Designing a nanobody against a Fusobacteriaceae nucleotidyltransferase domain

The target is a polymerase beta nucleotidyltransferase domain-containing protein from Fusobacteriaceae.

Target sequence: MKEIKDIILEELSEIEKEIVYIFGSYAKGEATRSSDVDIAVYSLKDYDSFDFFLKAQNISKRIKREVDLVQLKQSSTVFQKEVIENGKVIFERSAIEREKFELLVFKKYSRLNEERKKIIENYGVEL

Starting nanobody, numbered sequentially along the chain: QVQLQESGGGLVQAGGSLRLSCAASGHISEDALMGWFRQAPGKEREFVGAILLSEGRVSYADSVKDRFTISRDNAKNTVYLEMNNLKPEDTAVYYCAAAEQVRPYSGGMLRFAYWGQGTQVTVSS

Here is the predicted structure of the unmutated complex.
Amino acid sequence: MKEIKDIILEELSEIEKEIVYIFGSYAKGEATRSSDVDIAVYSLKDYDSFDFFLKAQNISKRIKREVDLVQLKQSSTVFQKEVIENGKVIFERSAIEREKFELLVFKKYSRLNEERKKIIENYGVEL
Amino acid sequence: QVQLQESGGGLVQAGGSLRLSCAASGHISEDALMGWFRQAPGKEREFVGAILLSEGRVSYADSVKDRFTISRDNAKNTVYLEMNNLKPEDTAVYYCAAAEQVRPYSGGMLRFAYWGQGTQVTVSS
């Protein structure tokens, strides 16, 4: 983890980033030596998907594993919540700002669930 | 569903050139990412280069950057890898791959989901 973490952060040094997570099977401790490494970057800037893909390939070459690299800001609240709950933070610019971001995601997720419950309860459809 | 078919592999002398083709069939987006990978015996699969079909923008691994060229013919749904100044170290099975956007709900993440069967390139000294 530490050696892979250092490689990841070195390759992401050009990215203006607030938080970096590792998530998926690698973060859960279910990883094998050939398991993919899933990386999510929270940045206030939008980056080109091709450039992110190329960075993923550079990381992959160095750590000898398949790598996915995701722009978290552009992702859905559901996906953000899954990354936050199941991932591990390997970089944060500010712990306080990370906690604020994570709290906001959980609040948005909770609101989505309450609105979904209201729709189900109000329409109560038995199919 | 995308099917990929490589061709053009073979035996070539060091310093020579070879052109690989990858024909795509099935549903492929005009903005797809297509790539070339290679795997030598006993080694991990290695990224060679990729092309974004919509823009023609290419990128290469450092090891091949000044010797290999990737191009496209969108009318034929075909991507090419032109390999020049070949070295014995370039000996490998070369794979064509196509990416799709990964679900769930990730913004812009690309993962190669479709792979060809590979074509052997052997560079003799």
């Amino acid at each position: 983890m530490k050696e892979i973490k250092d490689i990841i952060l070195e390759e992401l040094s050009e990215i203006e980033k607030e938080i970096v997570y590792i998530f998926g099977s690698y973060a859960k401790g279910e990883a094998t030596r050939s398991s993919d490494v899933d990386i999510a970057v929270y940045s206030l800037k939008d980056y080109d998907s091709f450039d992110f893909f190329l960075k993923a390939q550079n990381i992959s070459k160095r750590i000898k594993r398949e790598v996915d690299l995701v722009q978290l800001k552009q992702s859905s609240t559901v996906f953000q919540k899954e990354v936050i709950e199941n991932g591990k933070v390997i970089f944060e610019r500010s712990a306080i700002e990370r906690e604020k971001f994570e709290l906001l995601v959980f609040k948005k997720y909770s609101r989505l669930n309450e609105e979904r419950k209201k729709i189900i309860e109000n329409y109560g459809v038995e199919l | 569903q995308v099917q990929l078919q490589e061709s053009g592999g073979g035996l070539v002398q060091a310093g020579g050139s070879l052109r690989l083709s990858c024909a795509a069939s099935g549903h492929i987006s005009e903005d797809a990412l297509m790539g070339w990978f290679r795997q030598a015996p006993g080694k991990e699969r290695e990224f060679v280069g990729a092309i974004l079909l919509s823009e023609g923008r290419v990128s290469y691994a450092d090891s091949v950057k000044d010797r290999f060229t990737i191009s496209r013919d969108n009318a034929k749904n075909t991507v090419y890898l032109e390999m020049n100044n070949l070295k014995p170290e370039d000996t490998a099975v070369y794979y064509c791959a196509a990416a799709e956007q990964v679900r769930p709900y990730s913004g812009g993440m690309l993962r190669f989901a479709y792979w060809g069967q590979g074509t052997q390139v052997t560079v003799s000294s």

Every structure here, and every gain, loss or tie, is a computational estimate rather than a measurement.

1. Q: What happens when M109G removes a side chain from the binder's CDR3? A: Predicted binding is about the same, and the starting design remains the template. The start has no reliable modelled position on the target, so Met109 has no contacts to compare. Gly109 only grazes the target's Asp68, Leu69 and Val70.

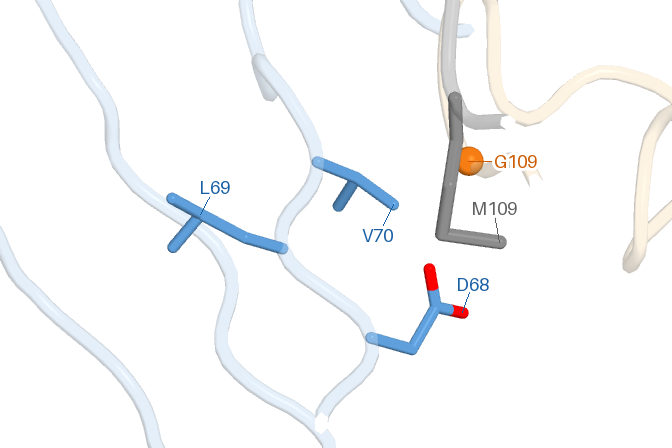
M109G near target Asp68, Leu69 and Val70, with the old side chain in gray, the new one in orange and target residues in blue. In every panel, a dashed line is a polar contact in that particular model; only those that persist from model to model count as bonds in the text.

2. Q: Can lysine stand in for arginine in CDR2, through R57K? A: Predicted affinity falls, and the change is dropped. The positive charge is preserved, but neither design docks convincingly, so contacts cannot explain the difference.

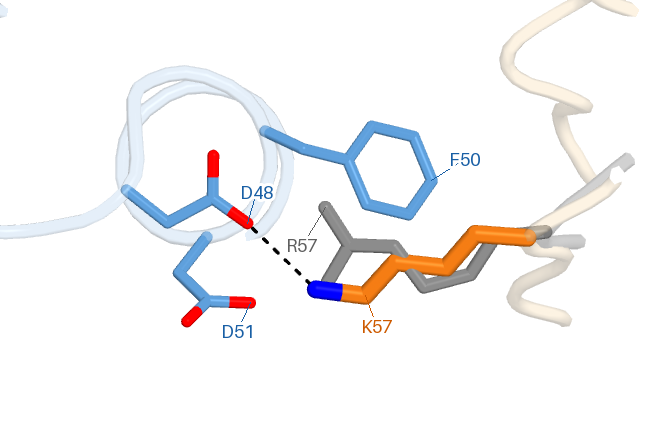
R57K with target Asp48, Phe50 and Asp51.

3. Q: How does L33Y, which puts an aromatic ring in CDR1, fare? A: It scores about level with the template, which stays. The binder's placement is uncertain with either residue, leaving no evidence of what the ring would touch.

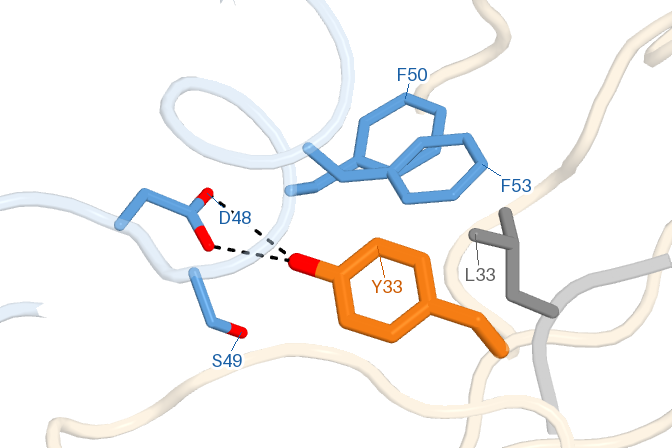
L33Y with target Asp48, Ser49, Phe50 and Phe53.

4. Q: What does the same substitution do in CDR3, as L110Y? A: It brings a predicted gain and becomes the template. Where the leucine design had no settled placement, Tyr110 now rests against Ser49 and Phe53 on a target helix. A broad ring beside an exposed phenylalanine can bury nonpolar surface, which may help fix the binder in place.

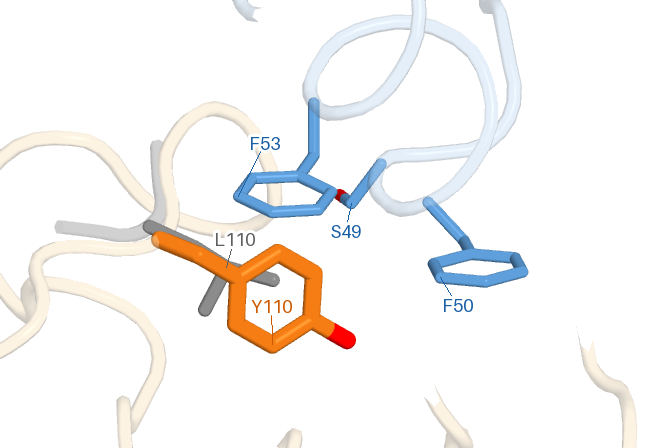
L110Y with target Ser49, Phe50 and Phe53.

5. Q: What follows from R111K, one step further along CDR3? A: Predicted affinity holds steady, and the template is unchanged. Arg111 forms a salt bridge with the target's Asp68, whereas Lys111 hardly reaches it. Meanwhile, the binder's Tyr110 picks up contact with target Phe50. Either that compensates, or the bridge contributes little.

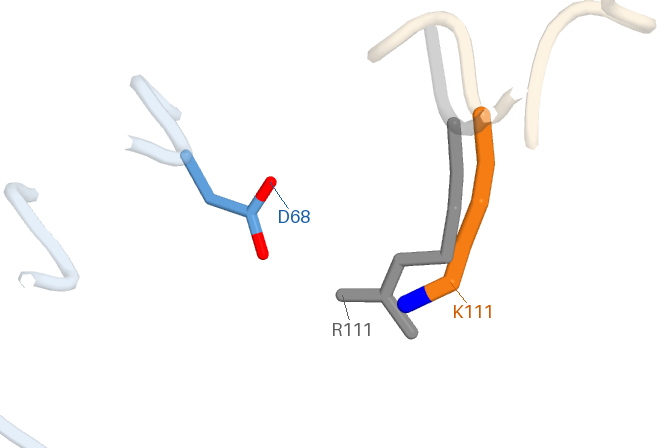
R111K with target Asp68.

6. Q: How does the binder respond to R57H in CDR2? A: The predicted loss is large, so arginine stays. In the template, Arg57 pairs with the target's Asp48 and lies against its Phe50. With histidine, no dependable complex emerges. Being shorter and mostly uncharged, histidine probably cannot serve both the acid and the ring.

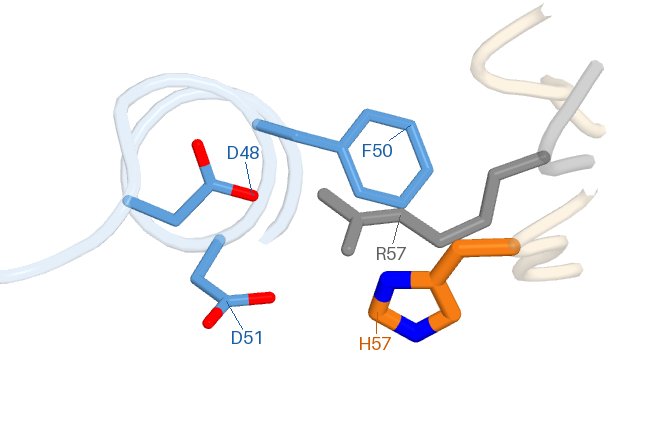
R57H with target Asp48, Phe50 and Asp51.

7. Q: What if Y110S trades the CDR3 ring for a small polar side chain? A: The variant is predicted to bind more weakly and is set aside. Tyr110 covers the target's Ser49 and Phe53, while Ser110 merely brushes its Asp68. The binder's Met109 now meets Phe53, but apparently cannot replace the ring.

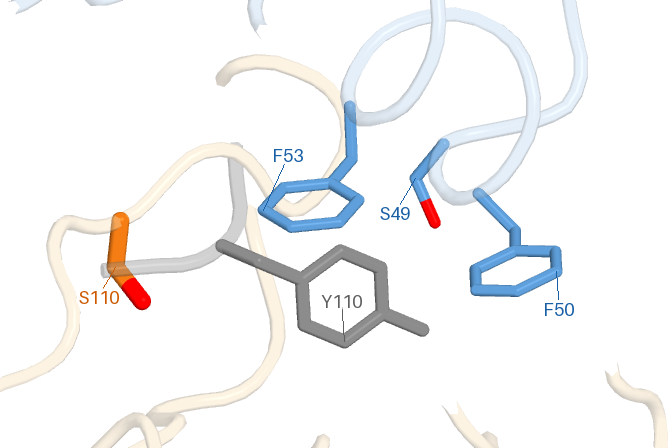
Y110S with target Ser49, Phe50 and Phe53.

8. Q: What does adding a methyl group to CDR3 with G107A do? A: The design scores below the template and is not kept. The backbone of Gly107 hydrogen-bonds to the target's Gln71; Ala107 leans on its Gln74 instead. The binder's Arg57 also gains a salt bridge to target Asp51. Glycine may permit a loop shape that matters more than these new contacts.

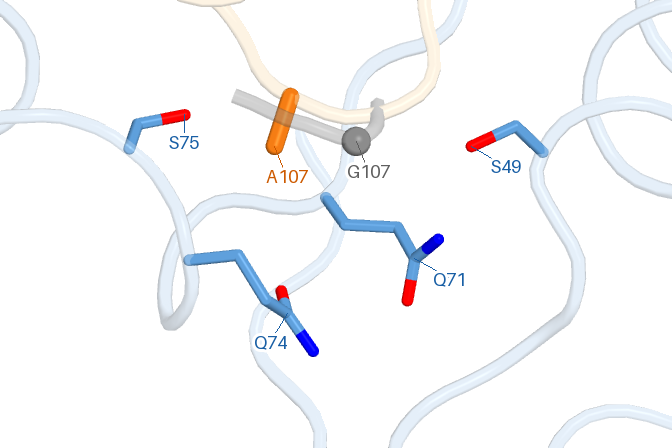
G107A with target Ser49, Gln71, Gln74 and Ser75.

9. Q: And G108Y, at the next CDR3 position? A: Predicted binding is weaker, so the template stands. Gly108 only skims the target's Ser49. Tyr108 makes a backbone hydrogen bond to that serine and contacts target Gln74, while the binder's Arg57 again reaches target Asp51. These additions do not explain a loss, which may instead come from restricting a flexible loop.

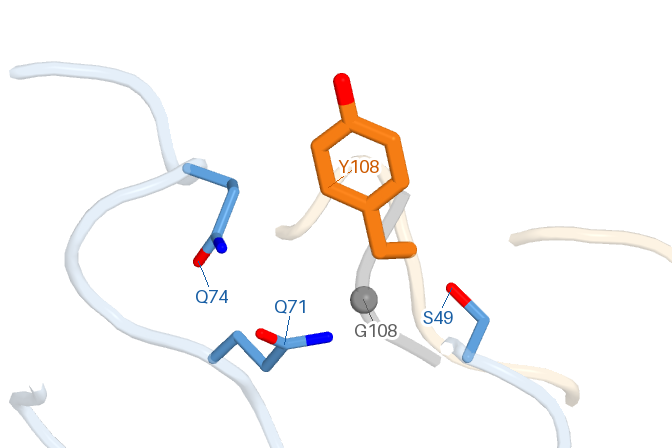
G108Y with target Ser49, Gln71 and Gln74.

10. Q: Where does R57S in CDR2 leave the design? A: Far below the template in predicted affinity, so it is discarded. Arg57 ties the binder to the target's Asp48 and Phe50, and with serine the complex can no longer be modelled reliably. Serine offers neither charge nor reach, and both seem useful here.

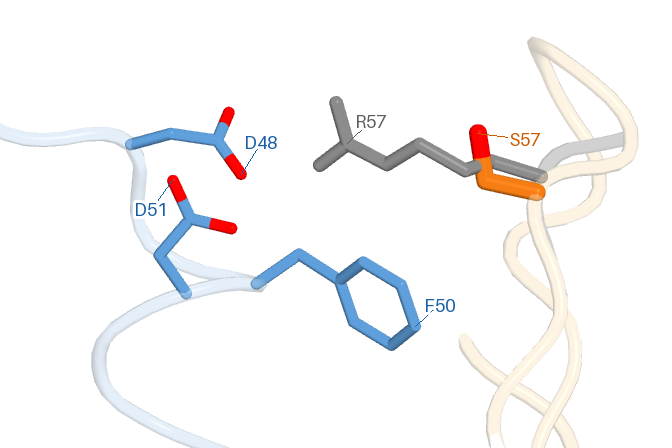
R57S with target Asp48, Phe50 and Asp51.

11. Q: What comes of A50R, which places a long, charged side chain in CDR2? A: Predicted affinity falls sharply, and alanine is retained. The binder's Ala50 sits against the target's Phe50, whereas the arginine variant finds no convincing placement. The likely reason is that this snug, nonpolar spot has no room for a bulky charge.

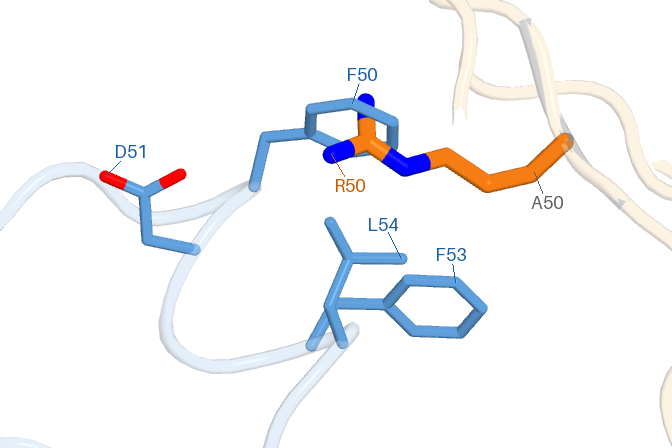
A50R, laid onto the earlier design's pose, with target Phe50, Asp51, Phe53 and Leu54.

12. Q: How does R57K behave now that the template carries Tyr110? A: It gives a predicted loss and is not adopted. Like arginine, Lys57 bridges to the target's Asp48 and touches its Phe50, and it even reaches Asp51. The contacts alone therefore do not account for the result. Arginine's flat guanidinium group may suit an acid beside an aromatic ring better than lysine's compact amine.

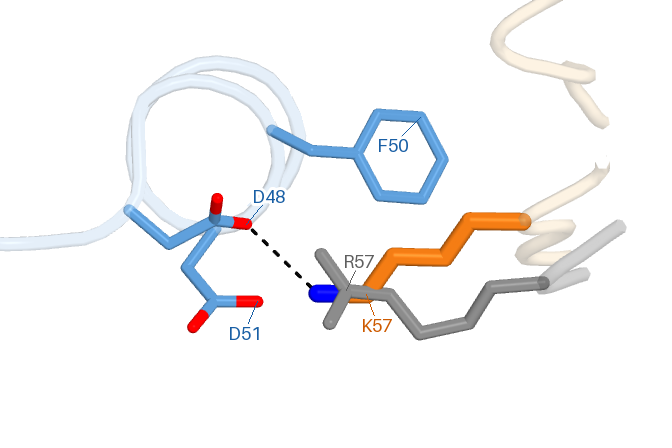
R57K with target Asp48, Phe50 and Asp51.

13. Q: What is the effect of Y110P in CDR3? A: Predicted binding is much weaker, and tyrosine stays. The ring that lay on the target's Ser49 and Phe53 is gone, and the binder's position becomes uncertain. Proline also constrains the backbone and lacks an amide hydrogen, which could explain why it fares worse than serine.

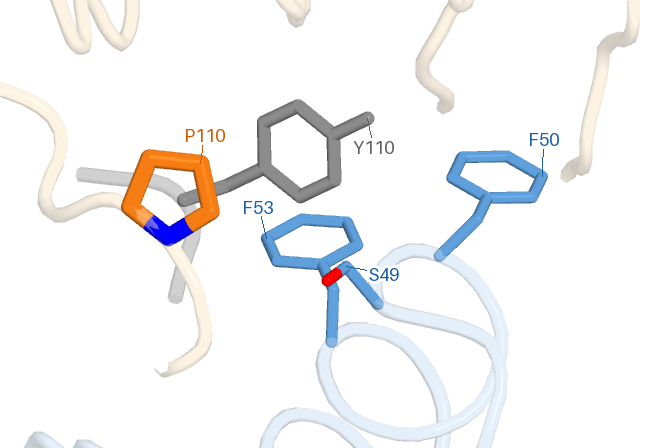
Y110P with target Ser49, Phe50 and Phe53.

14. Q: How does the CDR3 change G108F compare with the template? A: It scores below it and is left behind. Gly108 lightly touches the target's Ser49, but Phe108 holds no consistent contact, although the binder's Ser106 now meets target Phe79. Both rings tried here lose ground whether or not they touch the target, suggesting that the loop benefits from glycine's small size or flexibility.

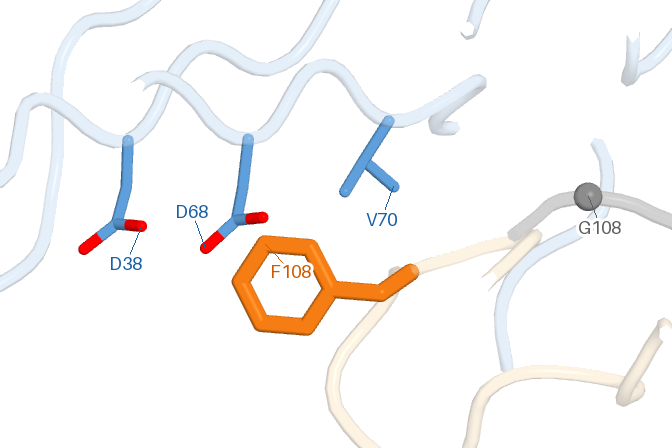
G108F, with the old binder laid onto the new pose, alongside target Asp38, Asp68 and Val70.

15. Q: What happens when F112L swaps a CDR3 ring for a branched side chain? A: The design is predicted to bind much more tightly and becomes the template. Phe112 and Leu112 both press on the target's Phe53, so the contact differences lie elsewhere. The binder's Arg57 adds a salt bridge to target Asp51, its Tyr105 forms a backbone-to-backbone hydrogen bond with target Ser76, and its Met109 settles on target Leu69. Framework Phe47 loses contact with the target's Phe53. The smaller leucine plausibly keeps the hydrophobic contact while letting the whole binder seat better.

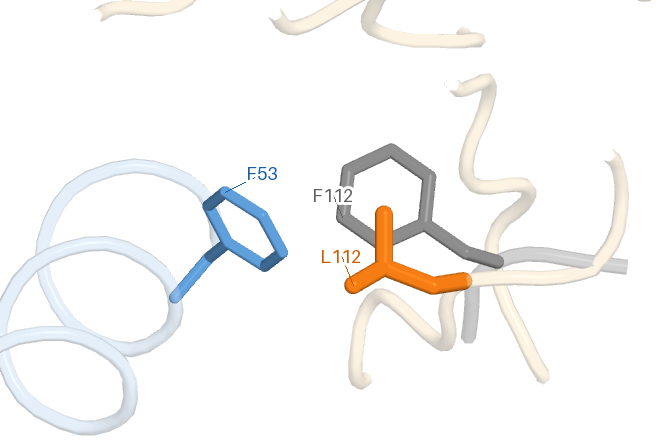
F112L with target Phe53.

16. Q: What does R57N do in CDR2 of this template? A: Predicted affinity falls, and arginine is kept. Asn57 still touches the target's Phe50 but lacks arginine's salt bridges to Asp48 and Asp51, and the binder's Leu52 also leaves that phenylalanine. A short, neutral amide seems a poor substitute beside this acidic patch.

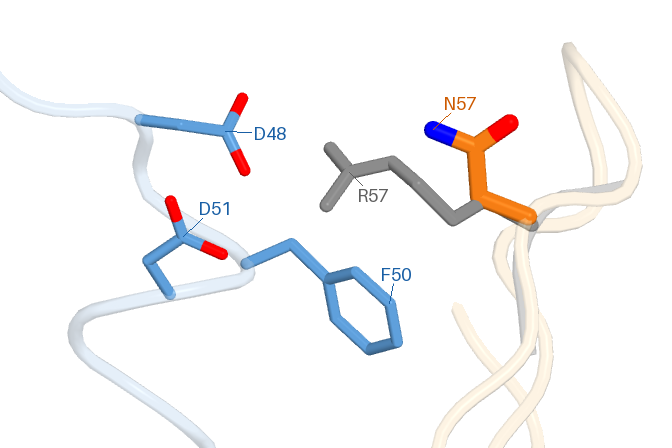
R57N with target Asp48, Phe50 and Asp51.

17. Q: Does moving a side-chain branch in CDR1, with L33I, make a difference? A: Predicted binding is stronger, and the change is carried forward. Leu33 and Ile33 both nestle against the target's Phe50 and Phe53. The binder's Ala99 gains contact with Phe53, while its Tyr110 gives up contact with Phe50. Isoleucine branches closer to the backbone and may fit these rings more closely, though the contacts do not settle why.

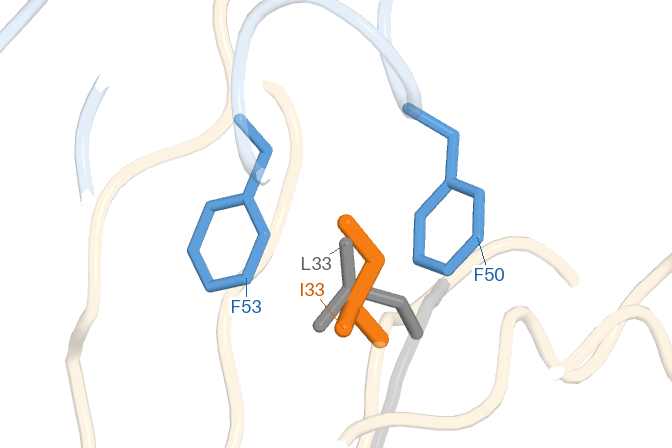
L33I with target Phe50 and Phe53.

The design from round 17 is the best overall. It combines L110Y, F112L and L33I, is predicted to bind far more tightly than the start, and has a confidently modelled interface.

Final sequence: QVQLQESGGGLVQAGGSLRLSCAASGHISEDAIMGWFRQAPGKEREFVGAILLSEGRVSYADSVKDRFTISRDNAKNTVYLEMNNLKPEDTAVYYCAAAEQVRPYSGGMYRLAYWGQGTQVTVSS

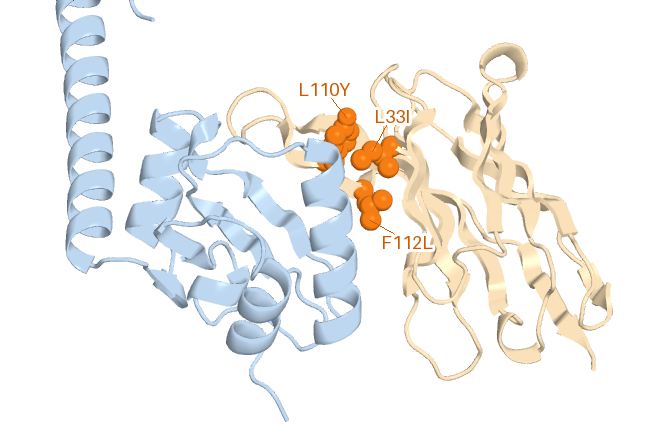
The final complex, with the target in pale blue, the binder in pale orange and the side chains that differ from the start as orange spheres.

What does this target want from a binder? The predictions favor a close nonpolar fit around its helical Phe50 and Phe53. The binder's Ile33 spans both rings, with Ala50 and Leu52 against Phe50, and Ala99, Tyr110 and Leu112 against Phe53. Size is best matched position by position: a ring at 110, branched aliphatic side chains at 33 and 112, and a small one at 50.

Beside that patch, the target's Asp48 and Asp51 favor arginine at binder position 57, where every replacement scores lower, even lysine. Toward the edges, the binder's Tyr105 meets target Ser76 and Phe79, and its Met109 and Arg111 engage the strand bearing Asp68. Position 111 tolerates lysine, while the neutral result at 109 comes only from the uncertain starting complex. Framework residues also reach the target's Leu54, Gln57, Lys64 and Glu66, but no round tests them.

The predictions argue against enlarging the binder's Gly107 or Gly108, putting arginine at its position 50, or replacing its Tyr110 with serine or proline. They also caution against judging a change by added contacts alone, since several variants gain contacts and still lose predicted affinity.